The surface covered by the binder ran across two helix ends and the loops that follow them, with the target's two termini alongside. It mixed charged and polar side chains with exposed backbone and small hydrophobic patches. The target was a putative 2'-deoxynucleoside 5'-phosphate N-hydrolase 1 from Bacillaceae, and the binder was a 113-residue nanobody (VHH), numbered here sequentially along its chain. Every structure and every effect on binding reported here came from computation, not experiment.

Target sequence: MKIYFAGSIRGGRQDVDRYQELITLLKSYGEVLTEHVGDYSLSVAGQHQLDDVFIHDRDLEWLNSSDLIVAETSVPSLGVGYEIANAEFAGIPIFVLHRKGTNQISAMIHGSKNIEFHEYSTLDEAKELLKNRLEGHKVGQK

Starting binder: QVQLQESGGGLVQAGGSLRLSCAASGNTFDIRRLGWYRQAPGKEREFVAAININGYTRYADSVKGRFTISRDNAKNTVYLQMNSLKPEDTAVYYCASGAGEYWGQGTQVTVSS

Co-folded model of the target and the binder:
Amino acid sequence: MKIYFAGSIRGGRQDVDRYQELITLLKSYGEVLTEHVGDYSLSVAGQHQLDDVFIHDRDLEWLNSSDLIVAETSVPSLGVGYEIANAEFAGIPIFVLHRKGTNQISAMIHGSKNIEFHEYSTLDEAKELLKNRLEGHKVGQK
Amino acid sequence: QVQLQESGGGLVQAGGSLRLSCAASGNTFDIRRLGWYRQAPGKEREFVAAININGYTRYADSVKGRFTISRDNAKNTVYLQMNSLKPEDTAVYYCASGAGEYWGQGTQVTVSS
């Protein structure tokens, strides 16, 4: 199973730590394709050193080669929104995690019938939502 | 609502070839990514191959180089060309859409020694 993880690169240390916990969990279910490597130093500075065409083409290639996108939308990001829209067009299953009390998620994401959307309060809750999704969709059991 | 209709299964000798077809209709999102799964008796259903509307493909390691998935977007039809078939490829082959929420009735593929 290949999983694309999308999250904002402009979040703070708490968001980076949260992303890494989610990515570690996802790696127990398959290969994870993501820009997030768990190093805070790869945030804004790392993005500045890479060519925009390269990042765009690589990330779309990763996305199109995936079986599932998991998007963390708690920190607003045009890039995450773009990735979600491309996944929807490509027909790739979309699972969104959004932390309660941060901001109101865009109606363009929340209103889509093709997006599995979940709010969460704690990291443990987000992990349980992912486990339920990934274990509940075992094809051989249906 | 999604409907998936498989065809092209049958009996073939080892080393032979078969071509499976899956005609898909229904919700446009759910048919943008289509794939094949298979289930042998007493085993769990396993992933074989998938293709999205943009032409990107995925294959299980056990079939890479022997099987080719393709699609005709105008007909919403997906094909699985199976070459160099082995007895261990014997299974019921299912067409599936989305995250595997919709699947067809299956078509039997039997590979004899």

The first step, made on the starting design, was Y56->V in CDR2, where the tyrosine lay against target E61 and N64. The substitution was predicted to destabilize the complex, and the starting design remained the running best. The variant could not be placed reliably on the target. Valine is short and branched, and probably could not cover the surface that the ring had.

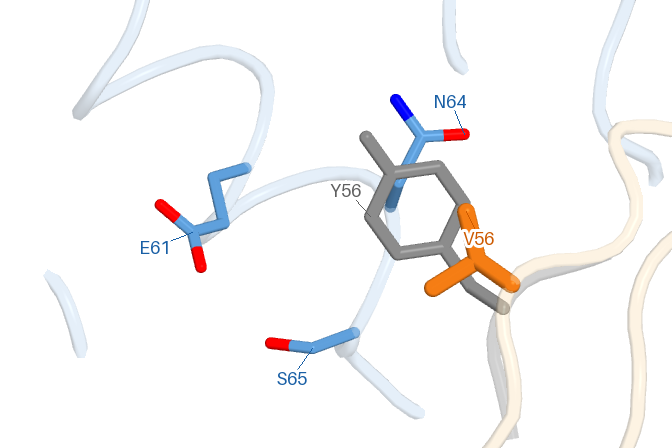
Y56->V with target E61, N64 and S65, showing the old side chain in gray, the new one in orange and target residues in blue. Here and below, any dashes link polar atoms that lie close in one sampled model; the text counts only contacts that most of the models share.

Next came R58->N + G98->H. In CDR2, R58 formed a salt bridge with target D67 and lay against target K2 despite their like charges, while G98 in CDR3 only grazed target P93. With this pair, the binder likely ranked far below the running best. No dependable binding mode emerged. Loss of the salt bridge or crowding by the histidine could each have contributed.

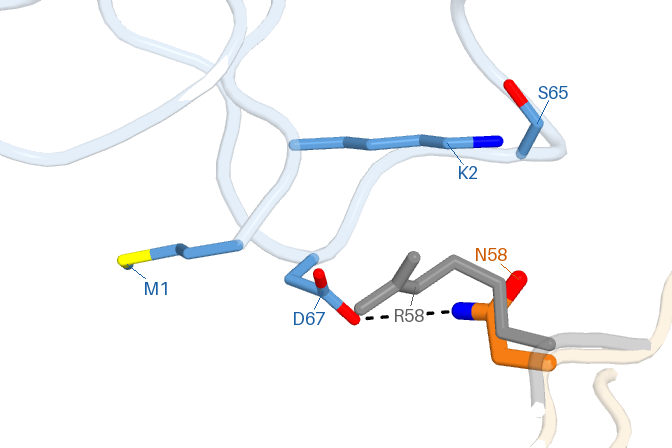
R58->N with target M1, K2, S65 and D67.

R58->Y then replaced the same partner of target D67 on its own. There was reason to expect much weaker binding, and the substitution was dropped. The variant's position on the target was uncertain. Tyrosine offers bulk but no charge, so the attraction to D67 apparently mattered more than any repulsion from K2.

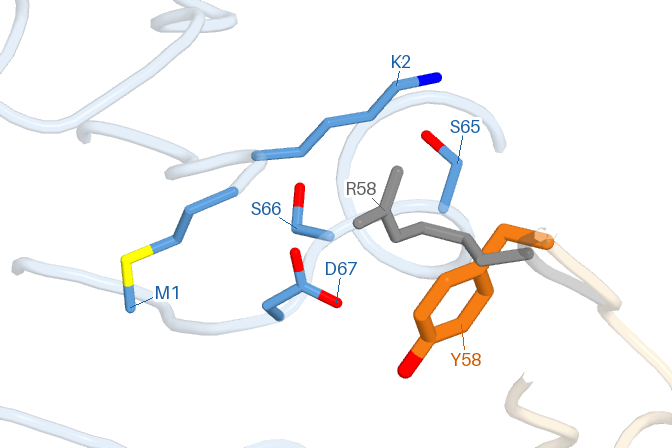
R58->Y, laid onto the earlier design's pose, with target M1, K2, S65, S66 and D67.

I53->Y changed a CDR2 residue that rested on target A90. It strengthened predicted binding and became the running best. Y53 contacted both F89 and A90, and its backbone hydrogen-bonded to that of A90. Binder N52 gained contact with A90 and binder N54 with F89, although binder R32 lost a hydrogen bond to the target E88 backbone. The broad ring may have seated the whole loop more snugly on this helix end.

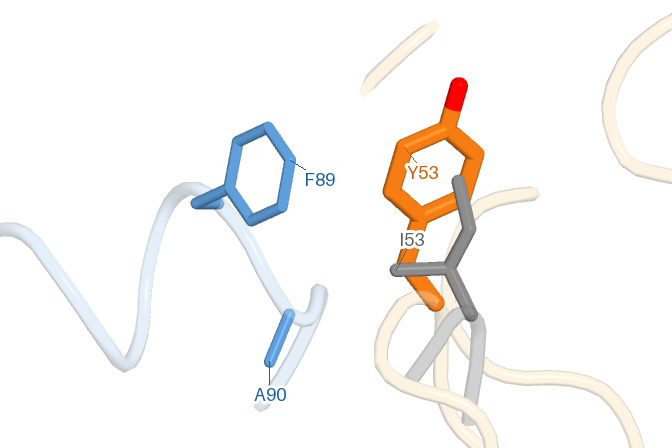
I53->Y with target F89 and A90.

R32->L, in CDR1, removed an arginine that leaned on target F89 and hydrogen-bonded to its backbone. The binder ended up with worse predicted binding, so R32 stayed. L32 touched target G91 instead, and binder Y53 and N54 both lost F89. New contacts elsewhere, including a salt bridge from binder E101 to target R133, did not compensate. Leucine cannot donate a side-chain hydrogen bond to the carbonyls exposed at a helix end, which plausibly explained the loss.

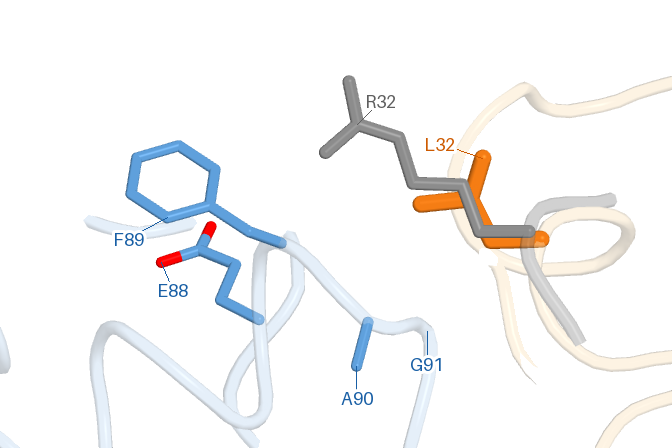
R32->L with target E88, F89, A90 and G91.

R32->S put a small polar residue in place of the same contact with target F89. This was predicted to destabilize the complex greatly. No trustworthy arrangement of the two chains was found. Serine can hydrogen-bond but probably fell short of the target backbone, and it lacks even leucine's packing surface.

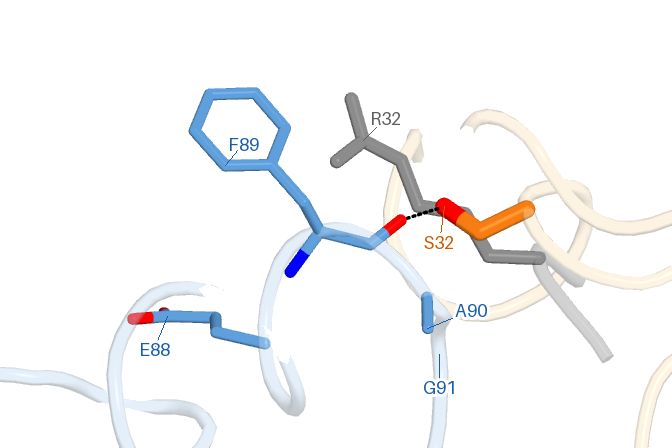
R32->S with target E88, F89, A90 and G91.

N52->D altered a CDR2 residue that hydrogen-bonded to both the side chain and backbone of target N64 and touched A90. With it, the binder likely ranked far below the running best. The model gave no reliable placement. Aspartate keeps asparagine's shape, so the probable cause was the loss of a hydrogen-bond donor, or a negative charge brought to a generally acidic surface.

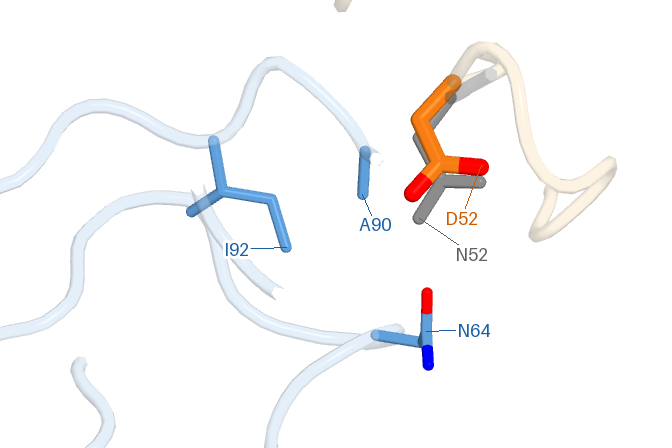
N52->D, laid onto the earlier design's pose, with target N64, A90 and I92.

Y56->F removed only the hydroxyl from the ring lying on target E61 and N64. There was reason to expect neither stronger nor weaker binding, and the running best kept its tyrosine. F56 retained both contacts and added target S65. Binder F29 gained target P93, R32 shifted from target F89 to E88 and G91, and N52 lost its bond to the N64 side chain. Together with the valine result, this suggested that the ring mattered and the hydroxyl was dispensable.

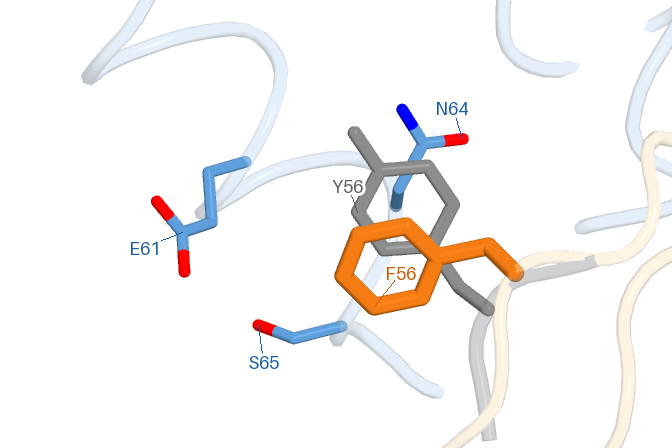
Y56->F with target E61, N64 and S65.

The next step was R33->S + N54->D. In CDR1, R33 formed another salt bridge with target D67 and touched G91, while N54 in CDR2 hydrogen-bonded to target N64 and contacted F89. The pair greatly weakened predicted binding. The complex had no well-defined geometry. Both changes made the binder more negative near acidic target residues, but their effects could not be separated.

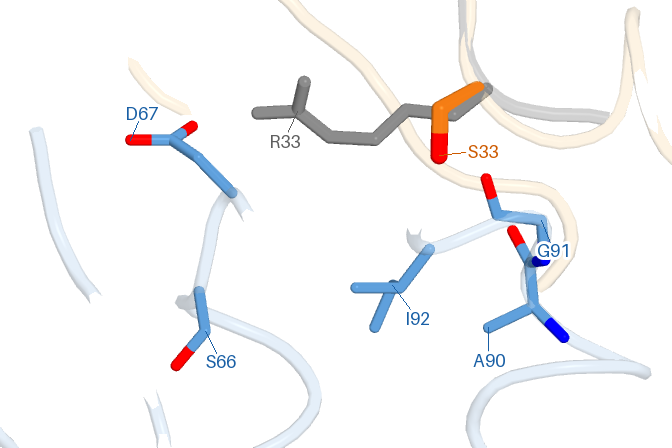
R33->S, laid onto the earlier design's pose, with target S66, D67, A90, G91 and I92.

R33->F + G98->T replaced the same arginine at target D67, along with the glycine that brushed target P93 and Q141. The binder ended up with far worse predicted binding. It could not be positioned with confidence. A phenyl ring cannot pair with a carboxylate as arginine does, though the threonine may also have strained or crowded CDR3.

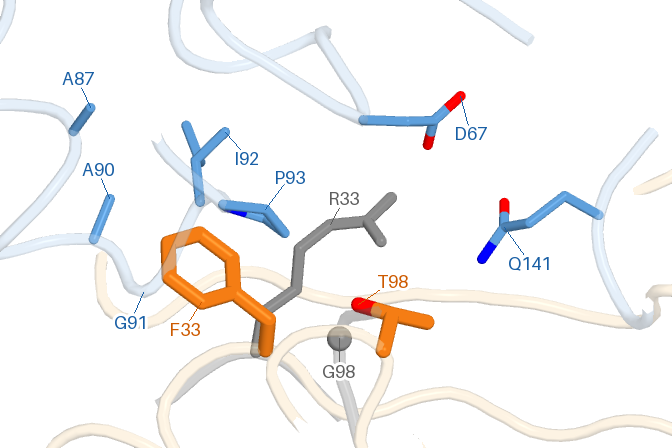
R33->F + G98->T, laid onto the earlier design's pose, with target D67, A87, A90, G91, I92, P93 and Q141.

R33->P changed only the arginine that contacted target D67 and G91. The computed outcome was a strongly destabilized complex. No convincing bound structure was obtained. Proline removes the charge and also constrains the backbone, and either could have been responsible.

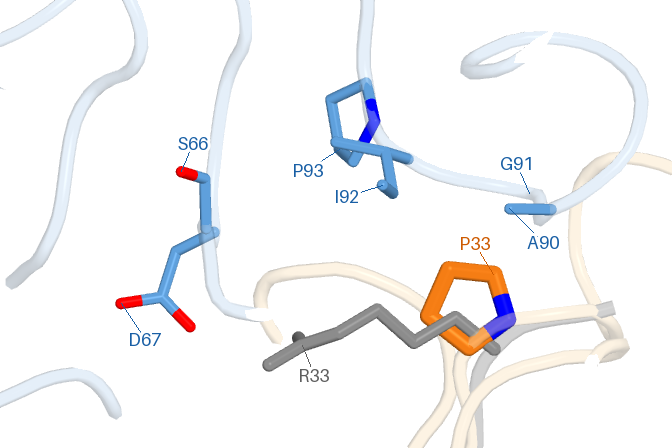
R33->P, laid onto the earlier design's pose, with target S66, D67, A90, G91 and I92.

N54->D + R58->Y combined changes to the asparagine bonded to target N64 and an arginine paired with target D67. With both, the binder likely ranked far below the running best, which still differed from the start only by I53->Y. Its placement was again unresolved. R58->Y alone had been very damaging in the starting design, so this step said little about D54.

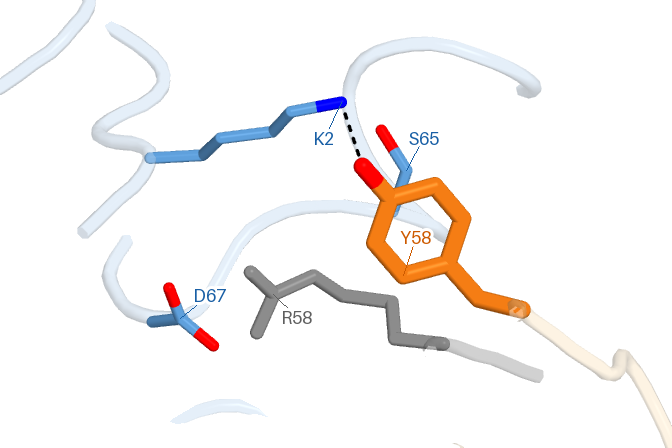
R58->Y with target K2, S65 and D67.

G100->V + E101->D changed two CDR3 residues that had no consistent contact with the target. There was reason to expect stronger binding, and the pair was carried into the running best. V100 only skimmed target V139, and D101 only skimmed H137, while binder R33 gained contact with target I92 and binder A99 with P93. Such light contacts did not clearly explain the gain. A stiffer or repositioned loop was one possibility, and neither substitution could be credited alone.

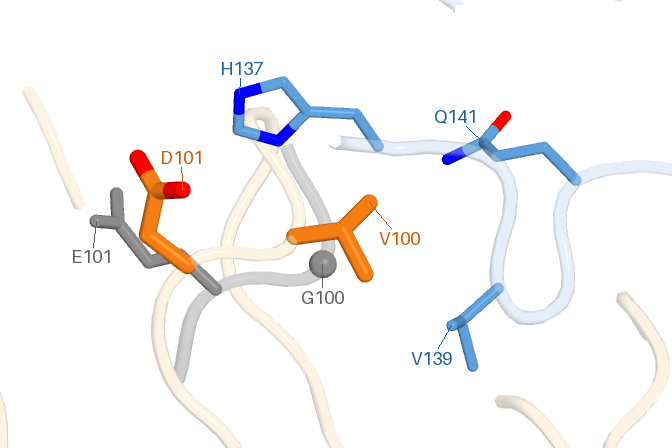
G100->V + E101->D with target H137, V139 and Q141.

A99->P, also in CDR3, replaced an alanine that sat on target P93 and hydrogen-bonded through its backbone to target H137. It weakened predicted binding and was not kept. P99 made no lasting target contact, and binder R33 lost its packing against D67, G91 and I92. Proline lacks a backbone NH and restricts loop shape, so it may have drawn CDR3 away and unsettled the nearby arginine.

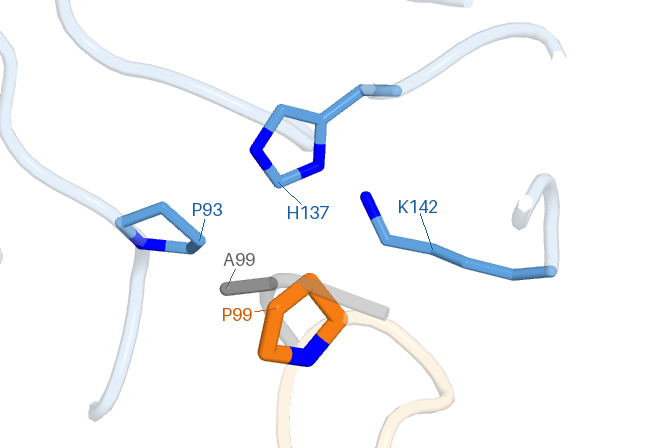
A99->P with target P93, H137 and K142.

A99->I placed a larger aliphatic side chain at the same site by target P93 and H137. The binder ended up with better predicted binding, and this design became the running best. I99 nestled among target M1, D67, R133 and H137, and binder D101 formed a salt bridge with R133. Meanwhile, binder R32 moved from target F89 to E88 and G91, and R58 lost some packing on D67 but kept its salt bridge. Isoleucine probably filled space that alanine had left open, against methionine and the nonpolar parts of the surrounding side chains.

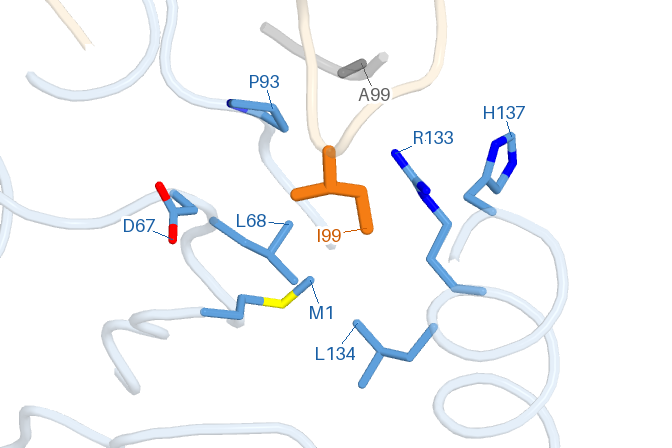
A99->I with target M1, D67, L68, P93, R133, L134 and H137.

R33->G removed a side chain that by then paired with target D67, hydrogen-bonded to the S66 backbone and lay against G91 and I92. This was predicted to destabilize the complex severely, and R33 was retained. The variant had no reliable bound position. Every variant lacking R33 had fared very poorly, whether the replacement was small, aromatic or rigid, which pointed to a need for arginine's charge and reach.

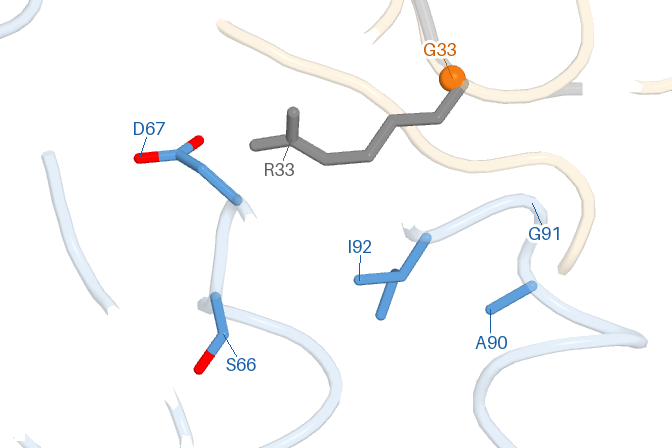
R33->G with target S66, D67, A90, G91 and I92.

The best design overall carried I53->Y + A99->I + G100->V + E101->D. Its predicted binding was far better than that of the starting design, and its interface was modelled with moderate confidence.

Final binder: QVQLQESGGGLVQAGGSLRLSCAASGNTFDIRRLGWYRQAPGKEREFVAAINYNGYTRYADSVKGRFTISRDNAKNTVYLQMNSLKPEDTAVYYCASGIVDYWGQGTQVTVSS

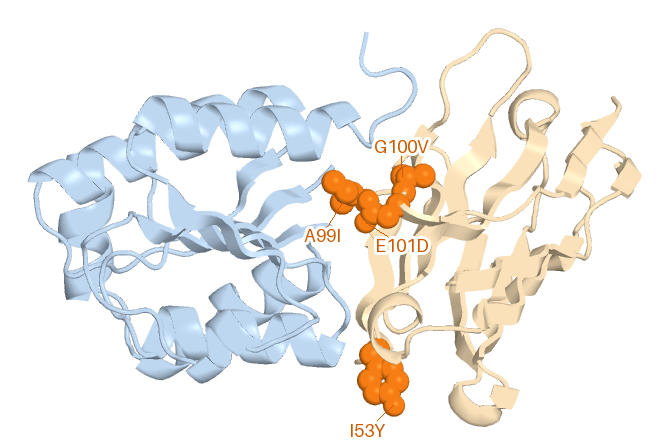
The final complex, with the target in pale blue, the binder in pale orange and the side chains that differ from the start as orange spheres.

Overall, the predictions favored a binder that met target D67 with two arginines, at positions 33 and 58, even with target K2 close by. At the helix end around target E88 to G91, they favored a long hydrogen-bond donor at binder position 32 and tyrosine over isoleucine at 53, with binder F29 providing further packing. Around target N64, they favored a neutral amide at 52 and an aromatic ring at 56. Binder N54 also bonded there, but was never tested alone. In CDR3, they favored a bulky aliphatic residue at 99 and the V100 and D101 pair, whose aspartate reached target R133 in the final model. The changes to avoid were loss of any of the three arginines, aspartate at 52, a small branched residue at 56 and proline at 99. Replacements of G98 appeared only alongside the loss of an arginine, so that position remained an open question.